# Mutating a minibinder against YceD

The target is the large ribosomal RNA subunit accumulation protein YceD, from unclassified Betaproteobacteria.

Target sequence: MRAQGARGAPCDRRRWRRERAAAAEPSHCFSEGNDDIIRCFMSHQPVIDGFEFATAGATQEGTLPLSSFPRLQDLLVSDAGDVRYAVHGVRDERGRSSLELRVRATLQLRCQRCLAPLPYEVSEQALLVLAGSQAEIDAEPLDVESPDRVVAAKDMDLRALVEDELILALPYAPRHDGCEARPEGSDRGASSPFAGLRGMMQRKH

Starting binder: QQELLQEEMSYFKELLKKEGFSEELSQEALSLFSLKARRVIRKARESGDEPVSEEDLRAIAMRSMRIILGIV

This is the structural model for those sequences.
Amino acid sequence: MRAQGARGAPCDRRRWRRERAAAAEPSHCFSEGNDDIIRCFMSHQPVIDGFEFATAGATQEGTLPLSSFPRLQDLLVSDAGDVRYAVHGVRDERGRSSLELRVRATLQLRCQRCLAPLPYEVSEQALLVLAGSQAEIDAEPLDVESPDRVVAAKDMDLRALVEDELILALPYAPRHDGCEARPEGSDRGASSPFAGLRGMMQRKH
Amino acid sequence: QQELLQEEMSYFKELLKKEGFSEELSQEALSLFSLKARRVIRKARESGDEPVSEEDLRAIAMRSMRIILGIV
Repeated sequence: MRAQGARGAPCDRRRWRRERAAAAEPSHCFSEGNDDIIRCFMSHQPVIDGFEFATAGATQEGTLPLSSFPRLQDLLVSDAGDVRYAVHGVRDERGRSSLELRVRATLQLRCQRCLAPLPYEVSEQALLVLAGSQAEIDAEPLDVESPDRVVAAKDMDLRALVEDELILALPYAPRHDGCEARPEGSDRGASSPFAGLRGMMQRKH
Repeated sequence: QQELLQEEMSYFKELLKKEGFSEELSQEALSLFSLKARRVIRKARESGDEPVSEEDLRAIAMRSMRIILGIV
């Protein structure tokens, strides 16, 4: 199972630590086989050390497929397209380590009135003040002015942060302006197709 | 707006307790509600829009419940 190469030990355990030691993993993964390609794609997920990133004032930008956001899928009529993001290490007003996260995307939502696709533009910027633990966040009083908090980790998943921002940007009841509900069971054509046509021709155009 | 937020948070807490959801899932839903509600309130103030209503906050709570708790 210890795969120091592509097919090391027959123990058949997936050993993430040892398999990640190769410096050319993405290129090697593509050369060695489909399993390695799958693991390399999973390692593509943008990960940062939260406090280190913020303290360094680092910047990271990227694009993620909209299809890679599992909690959005039930809310979208199509998962085609990409989400663009940028994250910067900053300090808040009190000097606390923070992440400034910008997210841009077009989401295809379902209009609640007519059920047709509704393109919805997301352009959000959030300041996420890092906390050392969830208990630190939970101890804070509920206040409109309280900052948005996120628990820092050495392996913070930026995809998850972007997903949270997309979820937070969604409207409660997505609807086109001026759209009308799709009628069901309204059938004037059962008597005559020409009767419906004559009625329309007598109306103003 | 602070008092309305606190009242609606209490309301949502009681609803989650009445429905018997686990403490972990309830905390996730309350956290999402708090985060979204505070952002919406601040944005409305900064933009000069109408103040956030009780109905708006309840809609946010219902969205949070659907997303976190998998209801409908």

Every structure and binding effect described here is a computer prediction, not a measurement.

## 1. Q1E/L5H

Q1E/L5H is a probable impairment to binding relative to the starting design, our first incumbent. In the binder's first helix, Leu5 packs against the target's Leu142 and Val144. Histidine keeps those contacts, but its polar ring is plausibly a poorer match for greasy side chains. The binder also shifts, and its Ile60 leaves the target's Tyr172. Position 1 only grazes target Val144, before and after.

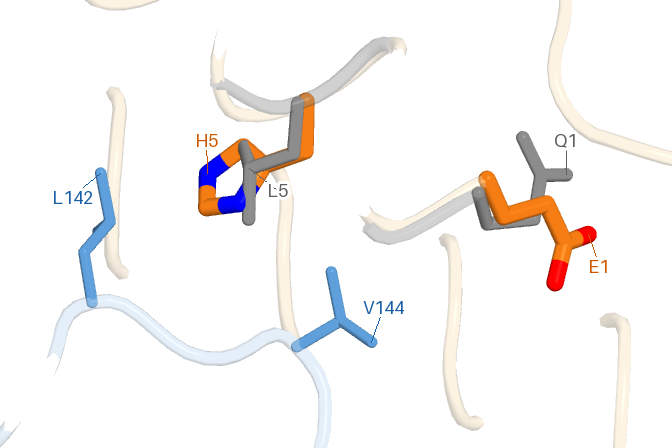
L5H and Q1E by target Leu142 and Val144, with the old binder laid onto the new pose; in close-ups, old side chains are gray, new ones orange and target residues blue. Here and below, any dashes link polar atoms that lie close in one sampled model; the text follows the consensus of the predictions, so the two can differ.

## 2. R38Y/R39F

In terms of predicted binding, R38Y/R39F is a large step backward. Both arginines sit in the binder's second helix and form salt bridges with the target's Asp148. Arg38 also hydrogen-bonds to the backbone of target Ser146, while Arg39 reaches target Glu165. The mutant has no reliable binding pose, so its contacts cannot be read, but removing positive charge opposite an acidic patch is the likely problem.

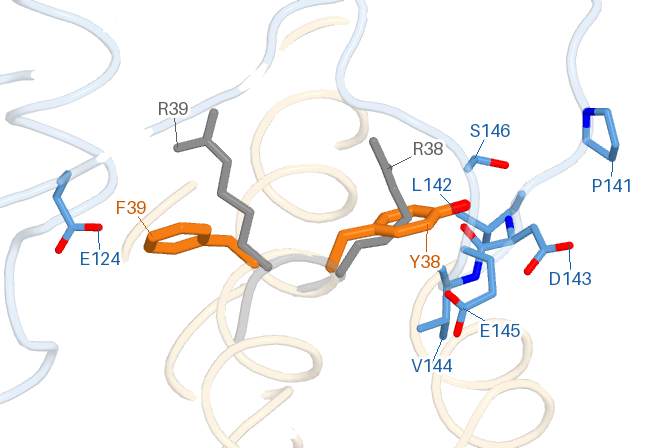
R38Y/R39F laid onto the earlier design's pose, near target Glu124 and Pro141 through Ser146.

## 3. K36R/I67M

Following K36R/I67M, the binder is expected to hold the target less tightly. Its Lys36, in the second helix, packs against target Leu168 and hydrogen-bonds to that residue's backbone. Arginine keeps the charge and the packing but loses the bond. In the third helix, Met67 touches target Ile167 just as isoleucine does. Either the lost bond or methionine's greater flexibility could contribute.

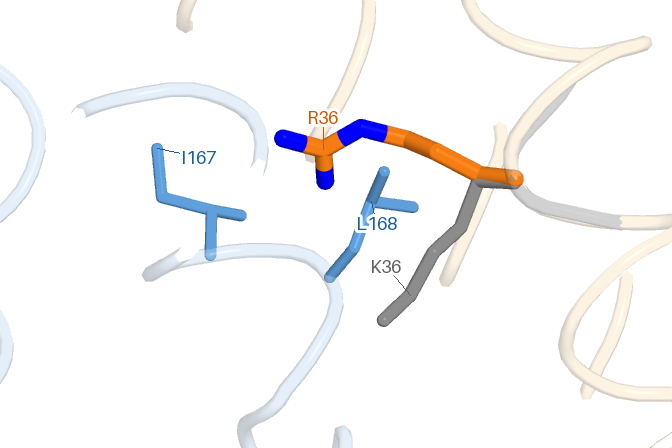
K36R beside target Ile167 and Leu168, with the old binder laid onto the new pose.

## 4. I41E/A59P

Computed against the incumbent, I41E/A59P comes out negative for binding. Both binder positions keep their partners: 41 against target Val144, and 59 against target Tyr172. However, glutamate puts a charge on a hydrophobic contact, and proline tends to strain a helix, here the third. The binder's first helix also loosens, as Gln2 loses its backbone hydrogen bonds to target Leu142 and Val144, and Leu5 leaves Leu142.

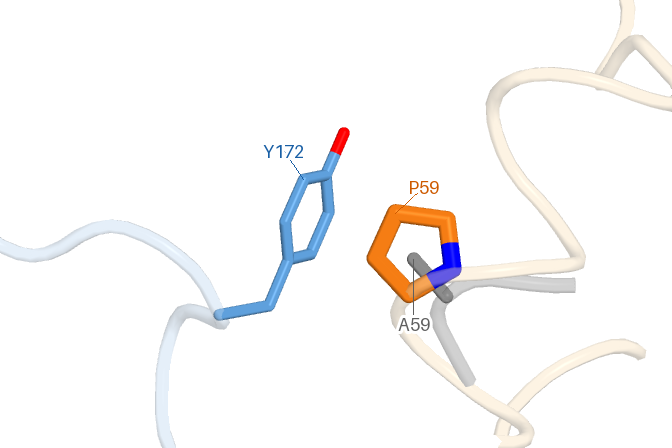
A59P beside target Tyr172, with the old binder laid onto the new pose.

## 5. L35K/K36T

Engineered into the incumbent, L35K/K36T is predicted to leave binding about the same. The binder's Leu35 lies against target Asp148 and Leu168. Lysine keeps the Leu168 contact and trades the other for a hydrogen bond to the backbone of target Arg149. Next door, short Thr36 loses its predecessor's backbone bond and hardly reaches Leu168, though binder Arg39 now packs there. The gains and losses may cancel, and the incumbent stays.

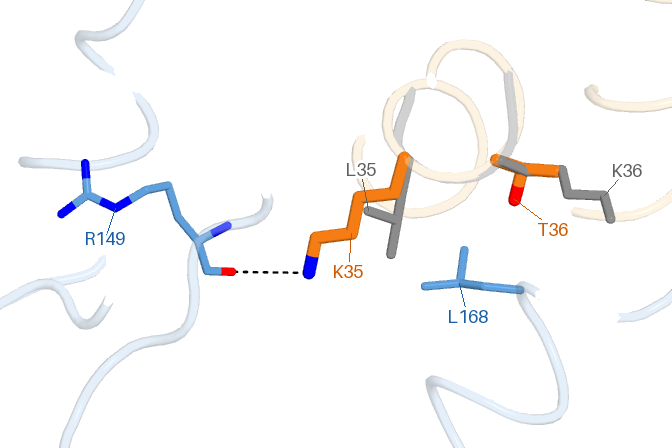
L35K/K36T with target Arg149 and Leu168, the old binder laid onto the new pose.

## 6. S34A/K36Q

S34A/K36Q is a probable impairment on this target. Binder position 34 merely brushes target Leu142 with either side chain. Gln36 still packs on target Leu168 but lacks lysine's charge and backbone hydrogen bond, and binder Leu32 slips off Leu168 too. New bonds from binder Arg63 to the backbone of target Ile167 and Leu170 apparently do not make up the difference.

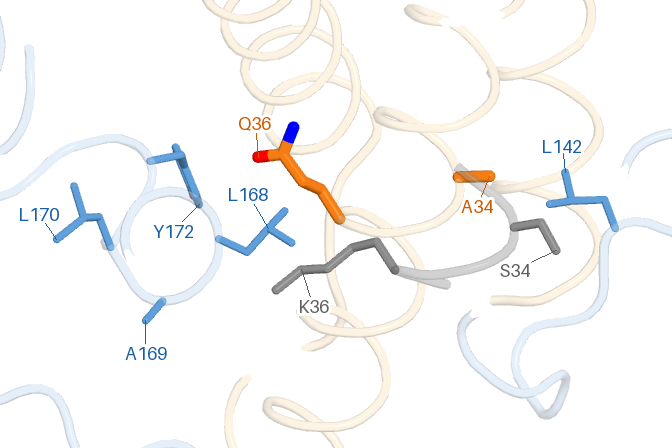
K36Q and S34A with target Leu142, Leu168, Ala169, Leu170 and Tyr172.

## 7. I41Q/I60D

For modelled binding, I41Q/I60D is a step down from the incumbent. The binder's Ile41 packs on target Val144 and its Ile60 on target Tyr172, whereas the polar replacements scarcely touch either. The binder repositions, Gln2 loses its backbone bonds, and Leu5 comes off Val144. Both changes at position 41 have now accompanied a looser first helix, hinting that isoleucine helps seat that end of the interface.

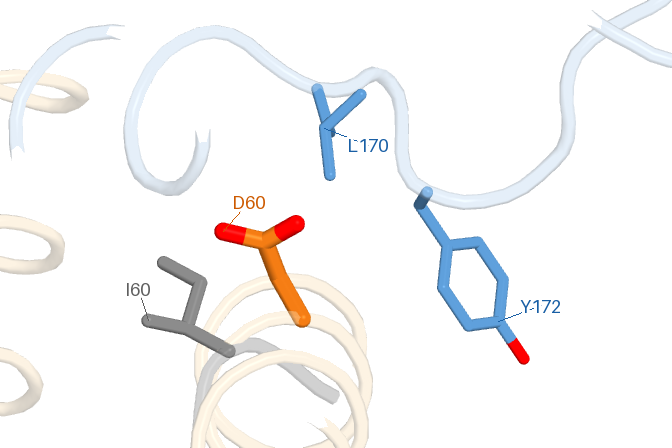
I60D near target Leu170 and Tyr172, with the old binder laid onto the new pose.

## 8. L5W/R39K

With L5W/R39K, the binder should bind less tightly, according to the prediction. Bulky Trp5 adds target Asp143 to leucine's contacts, but the pose moves and binder Met9 loses target Leu142. Lys39 keeps the salt bridge to target Glu165 while swapping Asp148 for Glu124, and binder Leu35 also leaves Asp148. Preserving charge evidently does not guarantee preserving partners.

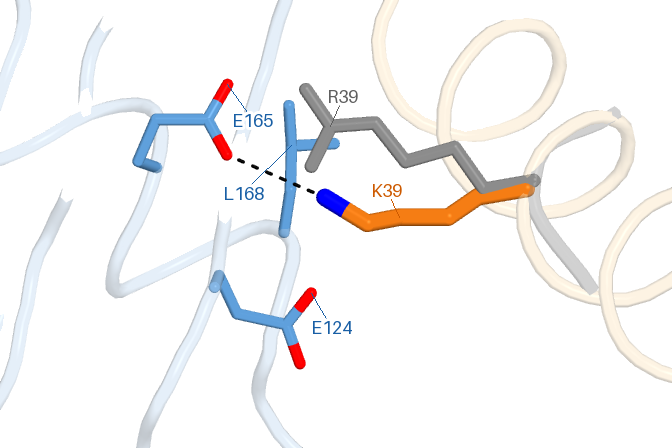
R39K with target Glu124, Glu165 and Leu168, the old binder laid onto the new pose.

## 9. R42N/I67M

For R42N/I67M versus the incumbent, the computed outcome is negative. The binder's Arg42, in the second helix, packs on target Val144, bonds to the Val144 and Ser146 backbone, and pairs with Asp148. Shorter, neutral asparagine keeps only the Val144 bond. As the pose adjusts, binder Arg38 loses its Asp148 salt bridge as well. Met67 gains target Leu75, but the weakened hold on the acidic loop may matter more.

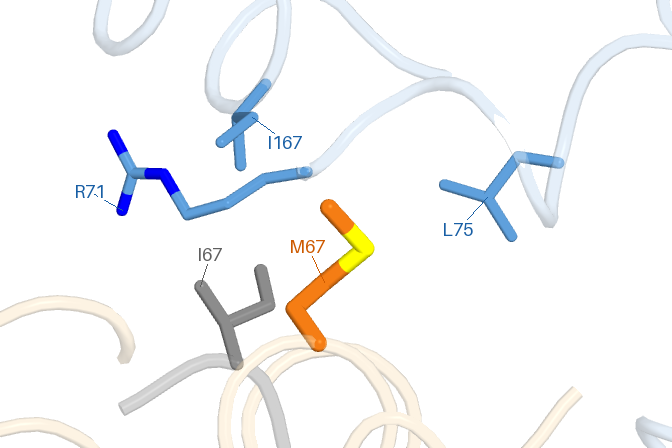
I67M with target Arg71, Leu75 and Ile167.

## 10. L35R/I60V

Introduced into the incumbent, L35R/I60V tightens predicted binding. The binder's Arg35 retains leucine's packing against target Asp148 and Leu168 and adds salt bridges to Asp148, Asp164 and Glu165. Arginine suits such a site because its stem can lie on a hydrophobic residue while its broad, charged tip meets several acids, which the earlier lysine did not do.

Val60 stays on target Tyr172. Binder Arg39 picks up target Leu168, while Arg42 gives up its Asp148 salt bridge. The contacts point to Arg35 as the likelier source of the gain, though neither mutation is tested alone. Both carry forward in the new incumbent.

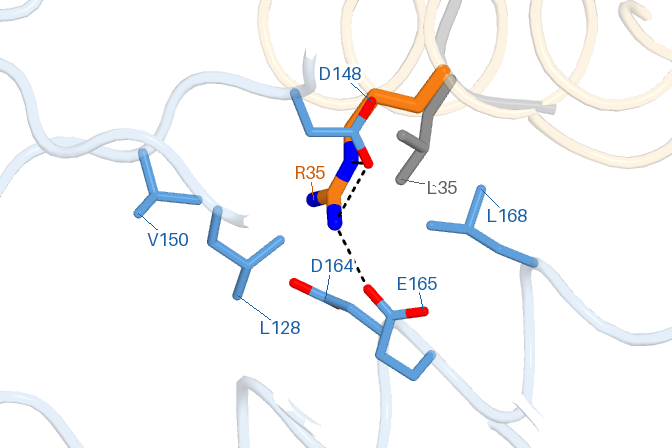
L35R among target Leu128, Asp148, Val150, Asp164, Glu165 and Leu168, with the old binder laid onto the new pose.

## 11. L32Y/R38F

L32Y/R38F probably impairs binding relative to the new incumbent. Binder Leu32 makes only glancing contact here, and tyrosine adds a hydrogen bond to target Asp164 plus packing on Asp164 and Leu168. Phe38 lies along target Leu142 through Val144, but cannot reproduce arginine's Asp148 salt bridge or its bonds to the Ser146 and Pro147 backbone. The binder shifts, and its Leu5 leaves Val144. Extra packing seems a poor trade for those polar contacts.

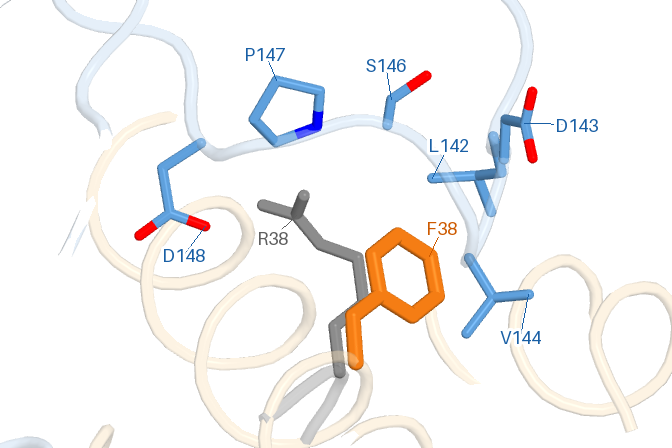
R38F with target Leu142, Asp143, Val144, Ser146, Pro147 and Asp148.

## 12. L5Q/F21I

In binding terms, L5Q/F21I is a predicted setback. Binder position 21, in a loop, has no consistent target contact either way. Gln5 gives up leucine's packing on target Leu142 and only skims Val144. The pose changes and binder Gln2 loses its backbone bonds, although Lys43 finds a salt bridge to target Glu124. Together with histidine and tryptophan, this suggests that position 5 prefers a medium-sized aliphatic side chain.

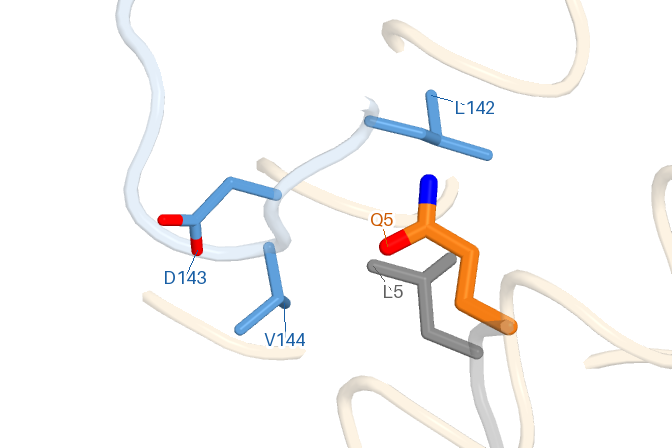
L5Q with target Leu142, Asp143 and Val144.

## 13. Q2H/R45S

After Q2H/R45S, the binder is expected to bind about as tightly as the incumbent, which stays. His2 replaces glutamine's bonds to the target's Leu142 and Val144 backbone with a hydrogen bond to Asp143. Ser45, in the binder's second helix, loses arginine's salt bridge to target Glu145 and makes no lasting contact. The pose shifts too, so the even result suggests that these particular contacts are negotiable.

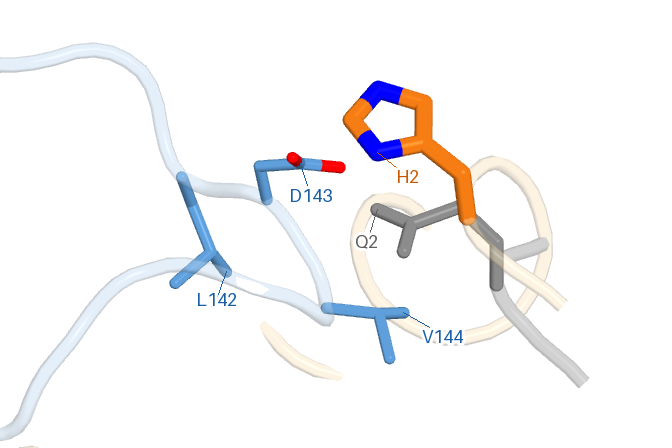
Q2H with target Leu142, Asp143 and Val144.

## 14. R35V/M65H

The computed verdict on R35V/M65H is negative for binding. Binder Val35 still touches target Leu168 but forfeits all of arginine's salt bridges. In the third helix, Met65 packs on target Phe194 and Leu197, and histidine keeps only Leu197. Binder Arg42 regains target Asp148, but Lys36 loses a bond to the Leu170 backbone and Arg39 leaves Leu168. The result fits an important role for Arg35, though His65 may share the blame.

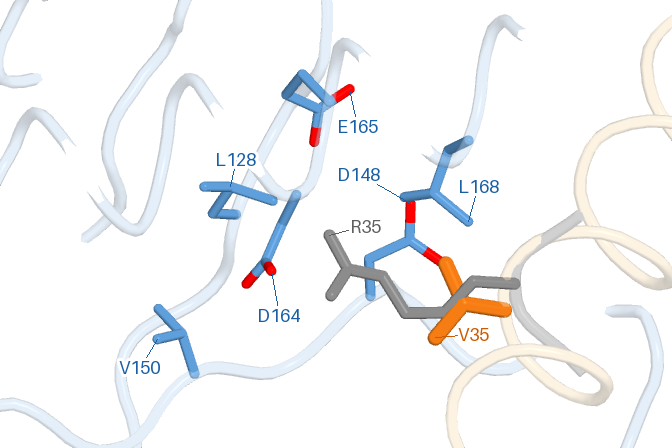
R35V among target Leu128, Asp148, Val150, Asp164, Glu165 and Leu168.

## 15. F21Y/R39H

Built into the incumbent, F21Y/R39H loosens modelled binding. The binder's loop position 21 again stays clear of the target. Histidine at 39 is shorter than arginine and mostly uncharged, and it loses both the salt bridges to target Asp148 and Glu165 and the packing on Leu168. Binder Arg35 also lets go of target Asp164, suggesting that these nearby arginines work as a network.

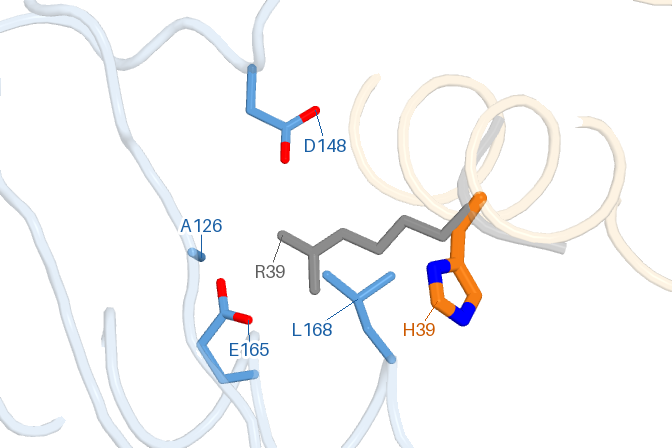
R39H with target Ala126, Asp148, Glu165 and Leu168.

## 16. Y11F/R38K

Y11F/R38K is a probable improvement on the target. In the binder's first helix, Tyr11 has no stable contact, but phenylalanine, lacking the hydroxyl, packs against target Met201 and Arg203. Lys38 drops arginine's contact with target Asp143 yet keeps the Val144 packing, the Asp148 salt bridge and the backbone bonds, and adds a hydrogen bond to the Ser146 side chain. Unlike the aromatic replacements, it preserves the charge this loop appears to need.

Elsewhere, binder Glu19, Arg42 and Ile68 gain packing on target Leu197, Val144 and Arg71, respectively, while Met62 leaves Leu197. Either mutation could drive the gain, and both are kept.

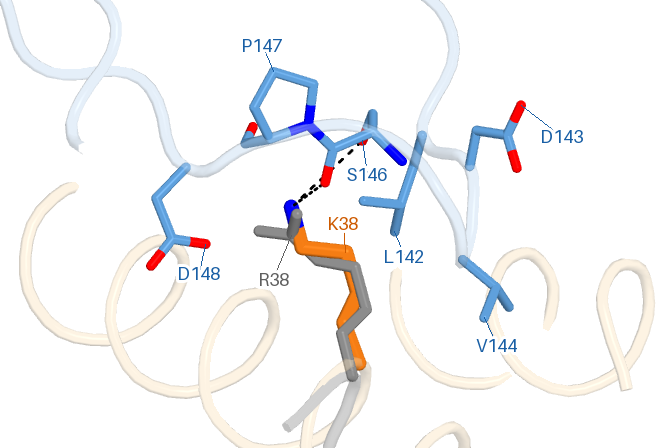
R38K with target Leu142, Asp143, Val144, Ser146, Pro147 and Asp148.

## What YceD wants from a binder

The best design is mutant 16, carrying Y11F/L35R/R38K/I60V. It is predicted to bind far better than the starting design, with a confidently modelled interface.

Final binder: QQELLQEEMSFFKELLKKEGFSEELSQEALSLFSRKAKRVIRKARESGDEPVSEEDLRAVAMRSMRIILGIV

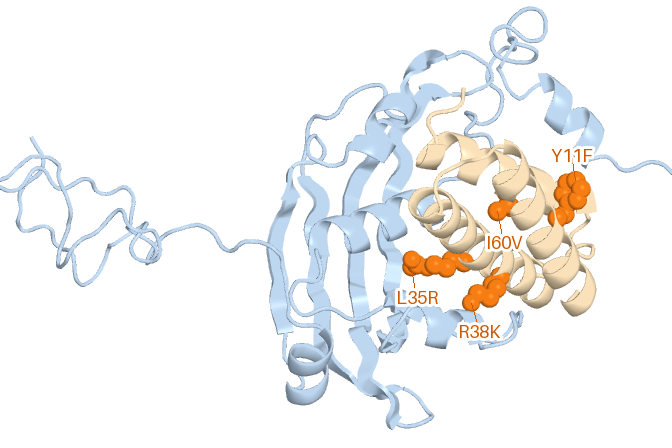
The final complex, with the target in pale blue, the binder in pale orange and side chains that differ from the start as orange spheres.

Above all, the predictions favor long, positive side chains on the binder's second helix, facing the target's Asp148, Asp164 and Glu165 and the backbone around Ser146. That means arginine at 35, 39 and 42, and lysine or arginine at 38. Lysine at 36 adds backbone bonds around target Leu168, though threonine is tolerated alongside Lys35.

Around these charges, they favor hydrophobic contacts: binder Leu5 and Ile41 on the target's Leu142–Val144 stretch, valine or isoleucine at 60 near target Tyr172, and Ile67 on target Ile167. Binder Phe11 and Met65 meet the target's C-terminal region at Met201 and Leu197. Binder positions 2 and 45 look more forgiving.

The predictions disfavor aromatic or short, neutral replacements for the central basic residues, polar groups at the hydrophobic contacts, extra bulk at position 5 and proline in the third helix. Because every mutant changes a pair of residues, these preferences are inferences, firmest where several substitutions at one position agree.